# A Minibinder for a WbuC Cupin Protein

The starting design is a helical minibinder of 69 residues that sits in no well-defined position on its target, the cupin fold metalloprotein WbuC from Pseudoalteromonas. All structures and binding effects here are model predictions, so experiments could show something different.

Target sequence: MSNAIFNNADIFSVTDADLEHLCKQAQAASNGRYRICLHQSQSDLIQEMLISMAAHSKLQPHRRKGTKRTYAIICGKLRLVLFDNIGNLVKTIDMSLKETRFVRLSCDYYILPIPIETPLVLHEIAEGPFLAEDDYASWYQDTNYDQYLTGTK

Starting binder sequence: SVVDQYSAANPDSELARAYRALKAAGRLSDDEQARKLALMREAAERIDDDEGLIYVHMLERELEKARRQ

Predicted starting complex, target first:
């Protein structure tokens, strides 16, 4: 099943207790991720999630072409690694409340988010509707993951 | 190898094809829609596609609402 809580209300609030629960769910999840999904439909023009990533969360670089996104840190530290179409490192951004708090992406780079400090919660906003036309990087080898932890450029 | 895993999973094609087939069909029966959603779920699970799984959940809820009417 999906690792998410879904909004079913016209007015939906998220408390500190809700965020604590979100982080515990992410820690317990086998893939290390859990979400509060704030939008109610794939056709919503504003797609929003609160996402917790546990330390064991491991993703592949991915993108949704033509979709603008904003990431905002709520707590913890996140590393965003950006790649071009053929897998060249374009940029690494370390996000935290003490450093970069917001990142707006209006580009088609592949994104690999890496949890650096936990508990980690981020707010992701993306333009809708959701089109299910994801592009997962064919050039990626997961044996390269550790080099991105060290910031290799 | 990542290339072999990616090719075997073929996730972008399967999920996108299933989605487009569902939208293009328009008026699939409830059983056919449920079958298509199960295939989409399997494709998203194969690559650990969180957003794909959330999308499938939302479509399953819409199908459930329609059945209750």
């Amino acid at each position: 099943m999906s690792n998410a809580i879904f909004n079913n209300a016209d007015i939906f609030s998220v408390t500190d207790a809700d965020l604590e629960h979100l982080c515990k769910q992410a820690q317990a999840a086998s893939n290390g991720r859990y979400r509060i999904c704030l939008h109610q439909s794939q056709s919503d023009l504003i797609q929003e999630m609160l996402i917790s990533m546990a330390a064991h969360s491991k993703l592949q670089p991915h993108r949704r072409k033509g979709t603008k996104r904003t990431y905002a840190i709520i707590c913890g530290k996140l590393r965003l690694v950006l790649f071009d179409n053929i897998g060249n490192l374009v940029k690494t951004i370390d996000m935290s409340l003490k450093e970069t708090r917001f990142v707006r992406l209006s580009c088609d780079y592949y994104i690999l988010p890496i949890p650096i400090e936990t508990p980690l919660v981020l707010h992701e906003i993306a333009e809708g509707p959701f089109l299910a036309e994801d592009d997962y990087a064919s050039w990626y080898q997961d044996t390269n993951y550790d080099q991105y932890l060290t910031g290799t450029k | 190898s990542v290339v072999d895993q990616y090719s075997a999973a073929n996730p972008d094609s399967e999920l996108a094809r299933a989605y487009r087939a569902l939208k293009a069909a328009g008026r699939l029966s409830d059983d056919e829609q449920a079958r298509k959603l199960a295939l989409m779920r399997e494709a998203a699970e194969r690559i650990d596609d969180d957003e794909g799984l959330i999308y499938v959940h939302m479509l399953e809820r819409e199908l459930e609402k329609a059945r209750r009417q």

Each variant is built on, and compared with, the best design so far, called the template.

## 1. L59G

According to the prediction, L59G makes the binder no better or worse at holding the target. Glycine removes a hydrophobic side chain from helix 3, but neither design docks reliably, so no contacts can be compared. Leu59 stays.

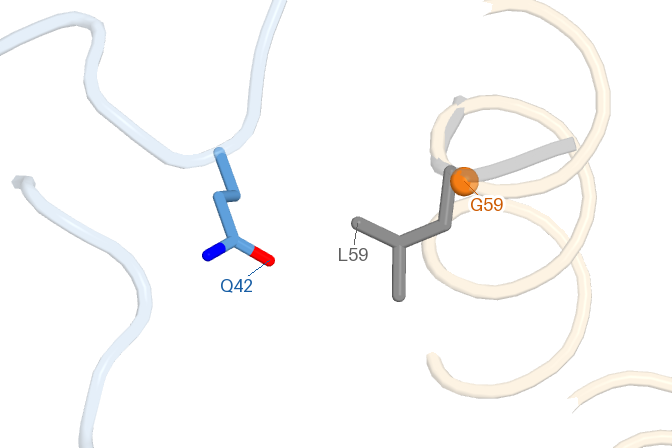
L59G near target Gln42, with the old side chain in gray, the new in orange and target residues in blue. Only one of the repeated predictions is pictured each time, with dashes for its possible hydrogen bonds; some don't hold up in repeat predictions, and the text doesn't count them.

## 2. M58L

The M58L variant is modelled as on par with the template. Branched leucine replaces flexible methionine in helix 3, and the binder still finds no definite position. Met58 stays.

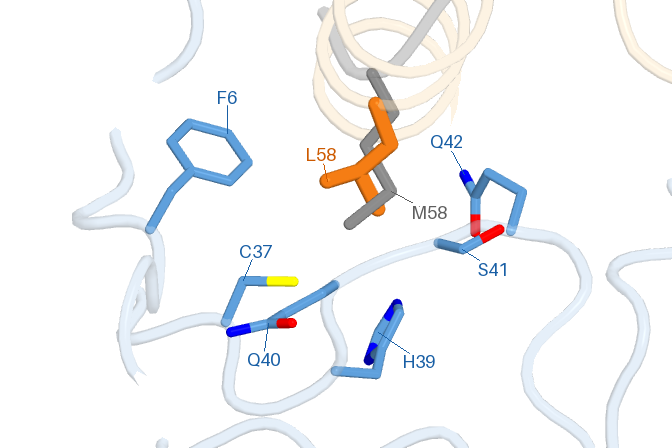
M58L with target Phe6, His39, Gln40 and Ser41.

## 3. M58Y

M58Y is expected to strengthen binding greatly. The binder now docks, with its Tyr58 resting against the target's Phe6, His39, Gln40 and Ser41 and hydrogen bonding to the His39 backbone. A broad ring with a polar tip plausibly suits this partly aromatic, partly polar patch. This variant becomes the template.

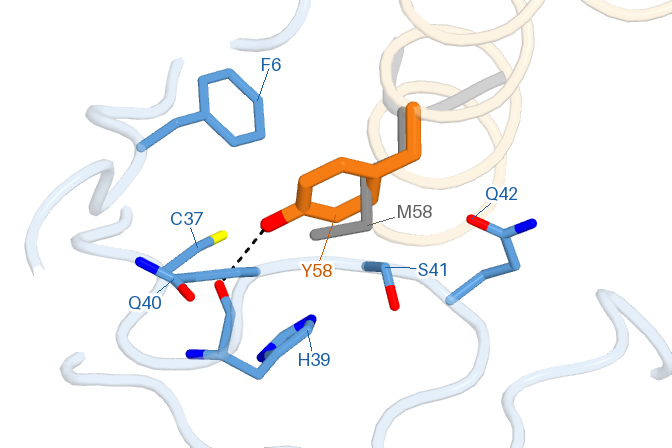
M58Y with target Phe6, His39, Gln40 and Ser41.

## 4. A16L and E45F

The prediction is that A16L with E45F leaves the binder worse at holding the target. In helix 1, Leu16 only grazes target Leu131 and Ala132, as alanine did. In helix 2, Phe45 loses glutamate's faint contact with target Met1.

The added hydrophobic bulk thus finds little to cover. New contacts form at target Asn3 and Gln40, but binder Asn10 and Ser13 lose hydrogen bonds to the backbone of target Tyr136 and Asp134. Neither substitution is kept.

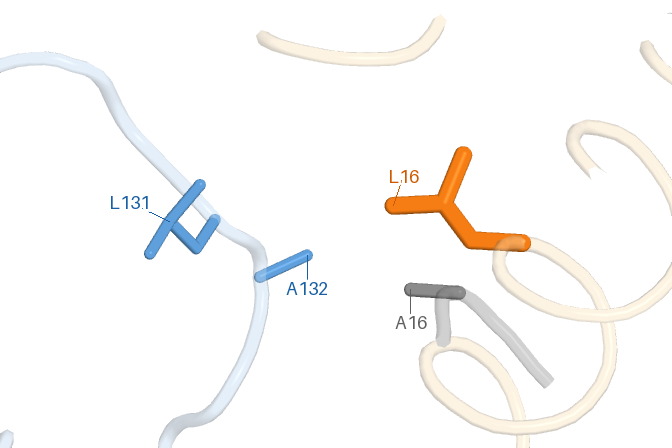
A16L with target Leu131 and Ala132.

## 5. R17Y and D49H

With R17Y and D49H, modelled binding is looser than the template's. Arg17 in helix 1 lay against target Glu133, whereas tyrosine makes no lasting contact. In the loop before helix 3, His49 replaces an unfavorable approach to target Asp134 with a hydrogen bond, but gives up aspartate's bond and packing with target Tyr136. Either loss could outweigh the relief of repulsion, and the template stands.

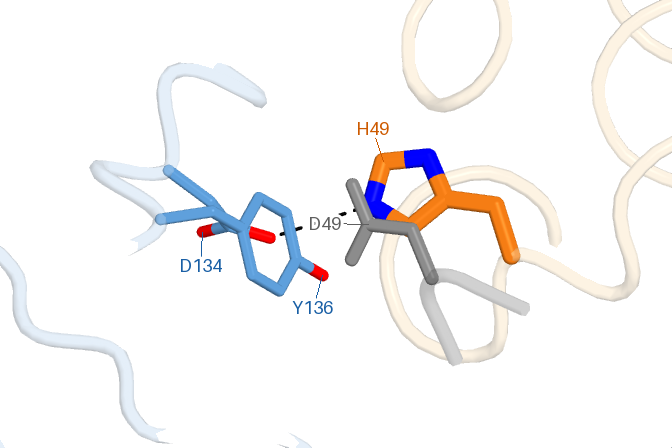
D49H with target Asp134 and Tyr136.

## 6. D50N and E51L

D50N and E51L, at the start of helix 3, are together expected to weaken binding. Asn50 keeps a hydrogen bond to target Asn31 but lacks aspartate's salt bridges to Arg33 and Arg35. Leu51 escapes the target's acidic Glu124 and Asp134 and packs against its Arg35, Met49 and Phe130, but forfeits a salt bridge to Arg64. The extra packing apparently cannot repay the lost charge pairing, and both are dropped.

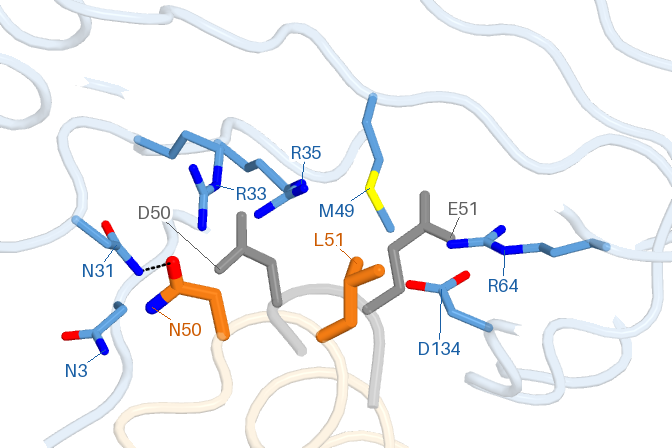
D50N and E51L with target Asn31, Arg33, Arg35, Met49 and Arg64.

## 7. R41S

According to the prediction, R41S weakens the binder's hold. Arg41 in helix 2 merely brushes target Met1, and serine loses that touch. Farther away, binder Tyr55 parts from target Leu131, and binder Glu62 loses its hydrogen bond to target Gln42. The local contact explains little, so the effect may be indirect. Arg41 stays.

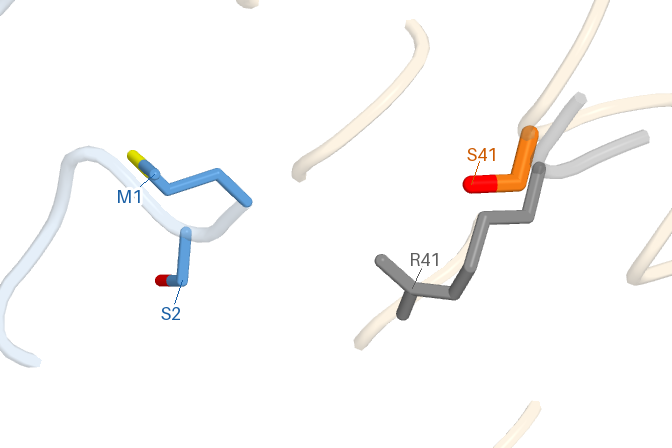
R41S with target Met1 and Ser2.

## 8. D30F and D49N

The variant with D30F and D49N is modelled as tighter than the template. Position 30 in helix 2 has no stable target contact before or after. Asn49 preserves aspartate's packing and hydrogen bond with target Tyr136, and bonds to target Asp134 where aspartate faced a like charge. Binder Asn10 also settles against that tyrosine.

The neutral amide looks well suited here, but this comparison cannot divide the credit. Both substitutions enter the template.

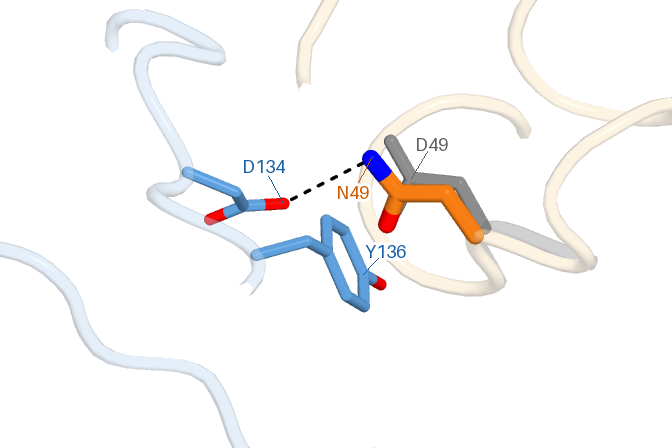
D49N with target Asp134 and Tyr136.

## 9. D48V and Y55W

D48V with Y55W is expected to weaken binding severely. The binder loses its defined position. In the template, loop residue Asp48 hydrogen bonds to target Asn31 and pairs with Arg33, while Tyr55 in helix 3 lies against target Gln42, Phe130, Leu131 and Ala132. Valine cannot make those polar links, and tryptophan may be too large for tyrosine's place. Neither is kept.

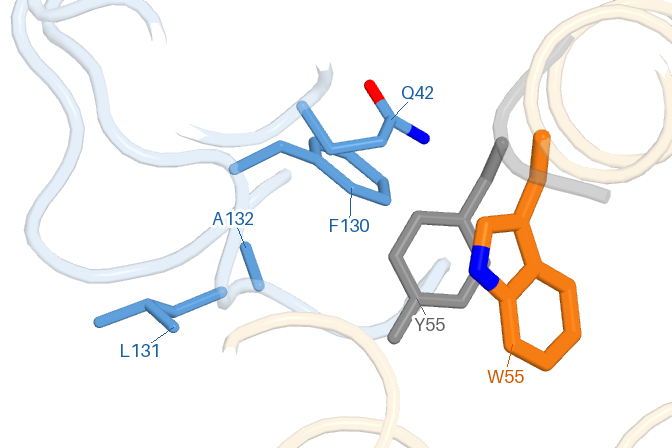
Y55W with target Gln42, Phe130, Leu131 and Ala132.

## 10. I54Y and E62Q

By prediction, I54Y and E62Q make the binder far worse at holding the target. No reliable docking remains. Both lie in helix 3, where Ile54 fitted against the target's Ala4, Phe6 and Cys37, and Glu62 hydrogen bonded to its Gln42. Glutamine could in principle keep that bond, so crowding by tyrosine is the likelier cause, though this is untested. The template stands.

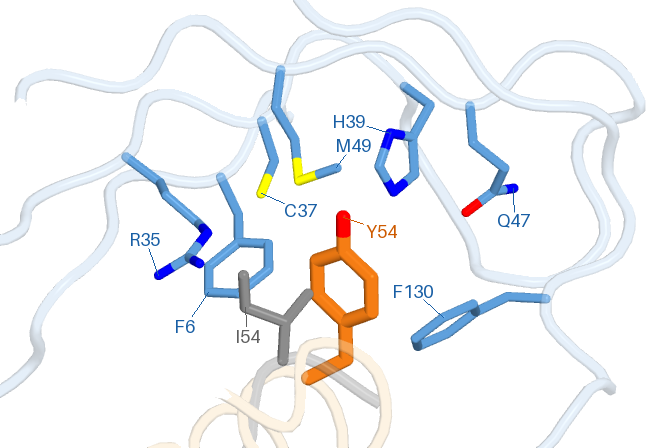
I54Y with target Phe6, Arg35, Cys37 and Met49.

## 11. R20E and I54L

The R20E and I54L variant is modelled as level with the template. Glu20 in helix 1 gives up arginine's salt bridge to target Glu133 and its packing and backbone hydrogen bond at Leu131. Leu54 retains contact with target Phe6 and Cys37 but leaves Ala4. Binder Tyr58 gains a further bond to target His39.

Position 54 seems to accept a similar aliphatic side chain, and Arg20 may matter less than its contacts suggest. Neither change is adopted.

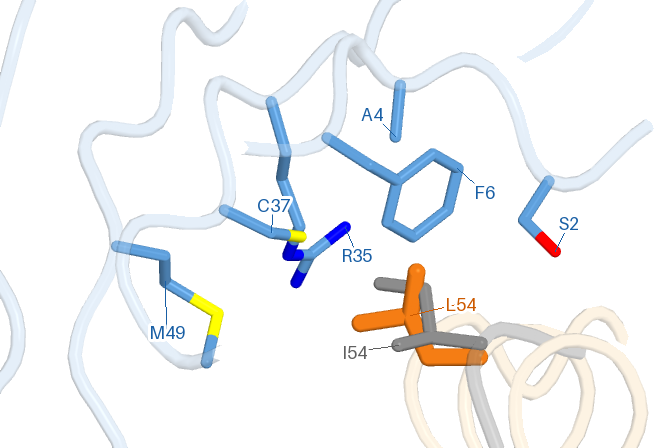
I54L with target Ala4, Phe6 and Cys37.

## 12. D48Y and Y55M

The expectation for D48Y with Y55M is much weaker binding. Tyr48 still touches target Asn31, but without aspartate's hydrogen bond or its salt bridge to target Arg33. Met55 meets the same target residues as tyrosine did. The binder shifts, and its Asn10 and Ser13 lose bonds to the target backbone.

As in variant 9, losing Asp48 may be responsible, but position 55 changes both times. The template is retained.

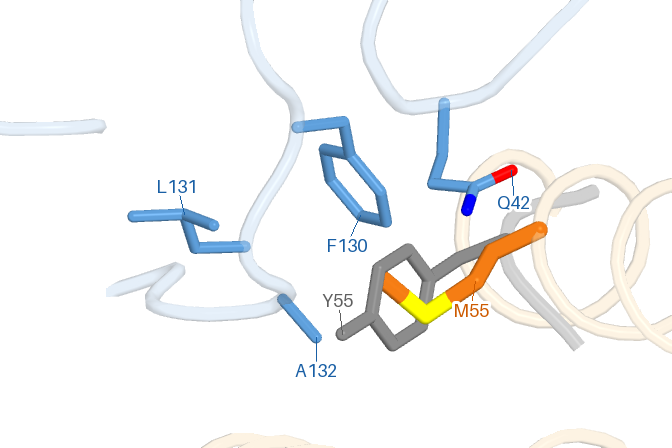
Y55M with target Gln42, Phe130, Leu131 and Ala132.

## 13. A9K

According to the prediction, A9K leaves the binder's hold about the same. In the loop before helix 1, lysine rests on target Ser138 just as alanine did, and its charged tip finds no partner. Ala9 stays in the template.

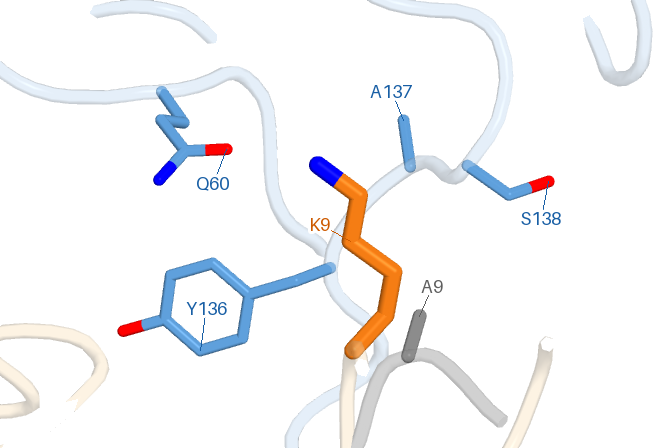
A9K with target Gln60, Tyr136, Ala137 and Ser138.

## 14. N49D and Y58M

With N49D and Y58M, modelled binding matches the template's. Asp49 keeps its contacts with target Tyr136 but loses the bond to Asp134. Met58 covers the same target patch as tyrosine, without the hydrogen bond to the His39 backbone.

This variant is simply the starting design plus D30F, yet it docks. Phe30 therefore appears to help without touching the target, perhaps by steadying the binder's fold, and Tyr58 is not indispensable in its presence. The template is unchanged.

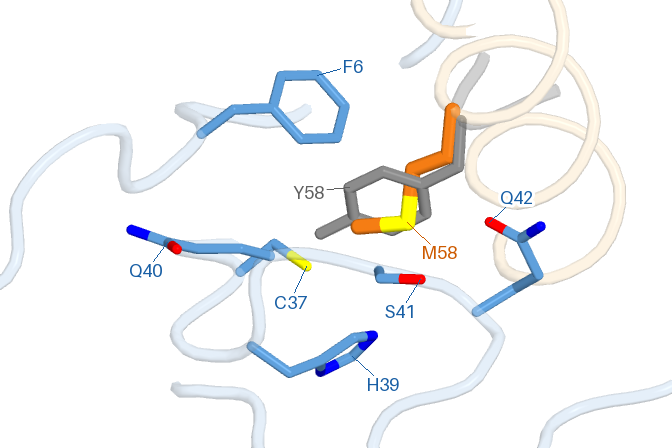
Y58M with target Phe6, His39, Gln40 and Ser41.

## 15. N49M and D50H

N49M with D50H is expected to weaken binding sharply. The binder no longer settles on the target. Methionine cannot reproduce the hydrogen bonds from binder Asn49 to target Asp134 and Tyr136, and histidine lacks the negative charge that paired binder Asp50 with target Arg33 and Arg35. Either could account for the result, and both are discarded.

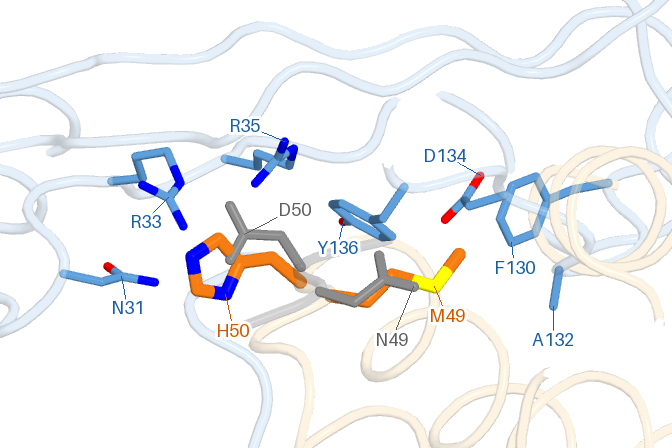
N49M and D50H laid onto the template's pose, with target Arg33, Arg35, Asp134 and Tyr136.

## 16. N49L and D50E

The prediction for N49L with D50E is a far poorer hold on the target. Docking is again undefined. Glutamate preserves the charge that faced target Arg33 and Arg35, although with a longer reach, while leucine offers no hydrogen bonds to target Asp134 or Tyr136. Suspicion falls mainly on leucine, without proof. The template stands.

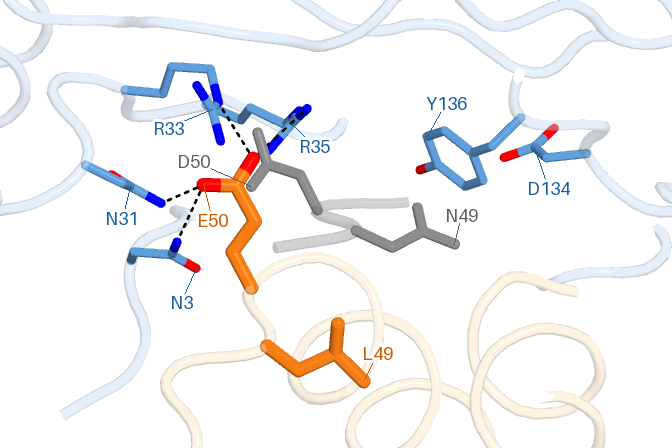
N49L and D50E with target Arg33, Arg35, Asp134 and Tyr136.

## 17. A9K and D12L

The variant with A9K and D12L is modelled as far tighter than the template. In helix 1, Leu12 packs against target Ala132, which aspartate only skimmed. Lys9 now lies along target Tyr136 and Ser138 and hydrogen bonds to Gln60 and the backbone of Ala137 and Tyr140. Binder Asn10 moves its backbone bond from target Tyr136 to Asp134, while binder Ser13 loses contacts.

Since A9K alone made no difference, the predicted gain requires D12L, either by itself or in cooperation with lysine. Leucine's nonpolar contact may seat the neighboring loop so that lysine reaches its partners. Both enter the template.

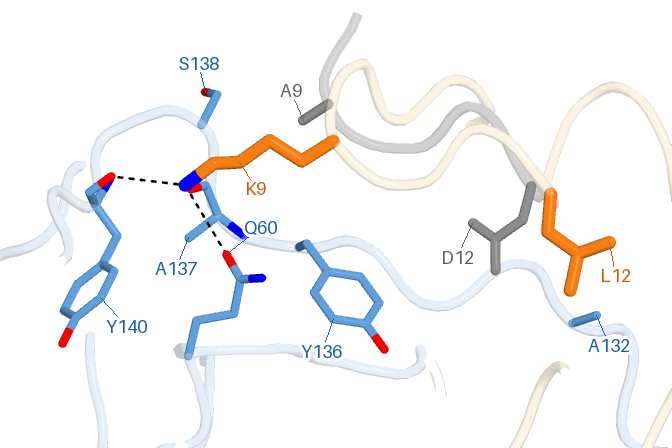
A9K and D12L with target Gln60, Ala132, Tyr136, Ala137, Ser138 and Tyr140.

## 18. S13A and D50E

S13A with D50E is expected to leave binding essentially unchanged. Ala13 in helix 1 packs against target Glu133, which serine only brushed. Glu50 keeps aspartate's hydrogen bond to target Asn31 and its salt bridges to Arg33 and Arg35. This tolerance points further toward N49L as the cause in variant 16, although the templates differ. Neither substitution is adopted.

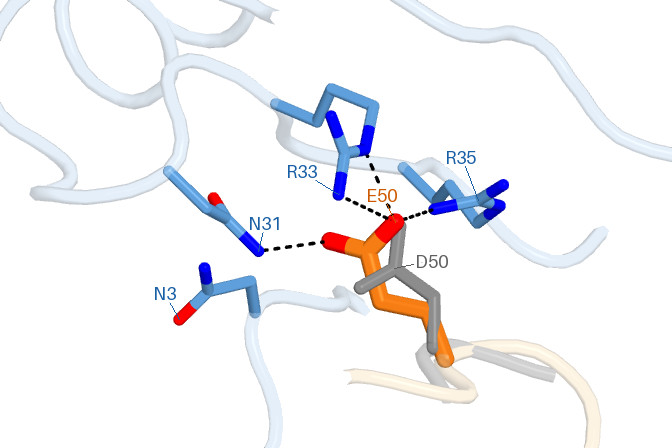
D50E with target Asn31, Arg33 and Arg35.

## The final design and what the target favors

Variant 17 is the best overall. It carries A9K, D12L, D30F, D49N and M58Y, docks in a well-defined position, and is predicted to bind far better than the starting design.

Final binder sequence: SVVDQYSAKNPLSELARAYRALKAAGRLSFDEQARKLALMREAAERIDNDEGLIYVHYLERELEKARRQ

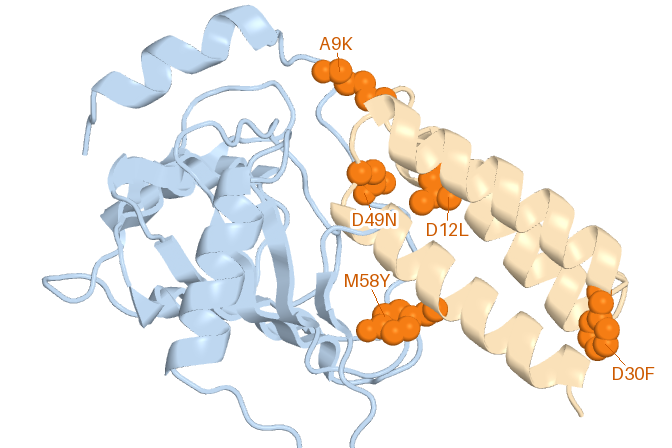
The final complex, with the target in pale blue, the binder in pale orange and side chains that differ from the start as orange spheres.

The predictions favor a binder whose helix 3 supplies the central packing: an aliphatic side chain at 54 against target Phe6 and Cys37, tyrosine at 55 against Phe130 and Leu131, and tyrosine at 58 beside His39, where methionine also serves once binder Phe30 is present.

Beside this, they favor acids at binder positions 48, 50 and 51, facing target Arg33, Arg35 and Arg64, with aspartate or glutamate acceptable at 50. Position 49 suits asparagine or aspartate, small polar residues that hydrogen bond to target Tyr136. Leu12 against target Ala132, combined with Lys9 reaching toward Gln60 and the Tyr136 loop, extends the interface. Binder Phe30 and Arg41 are worth keeping despite little or no direct contact.

The changes to avoid, judged mostly from paired substitutions, are removing those acids, placing hydrophobic residues at 49, putting larger rings at 54 or 55, and adding nonpolar bulk where it finds no target surface to cover.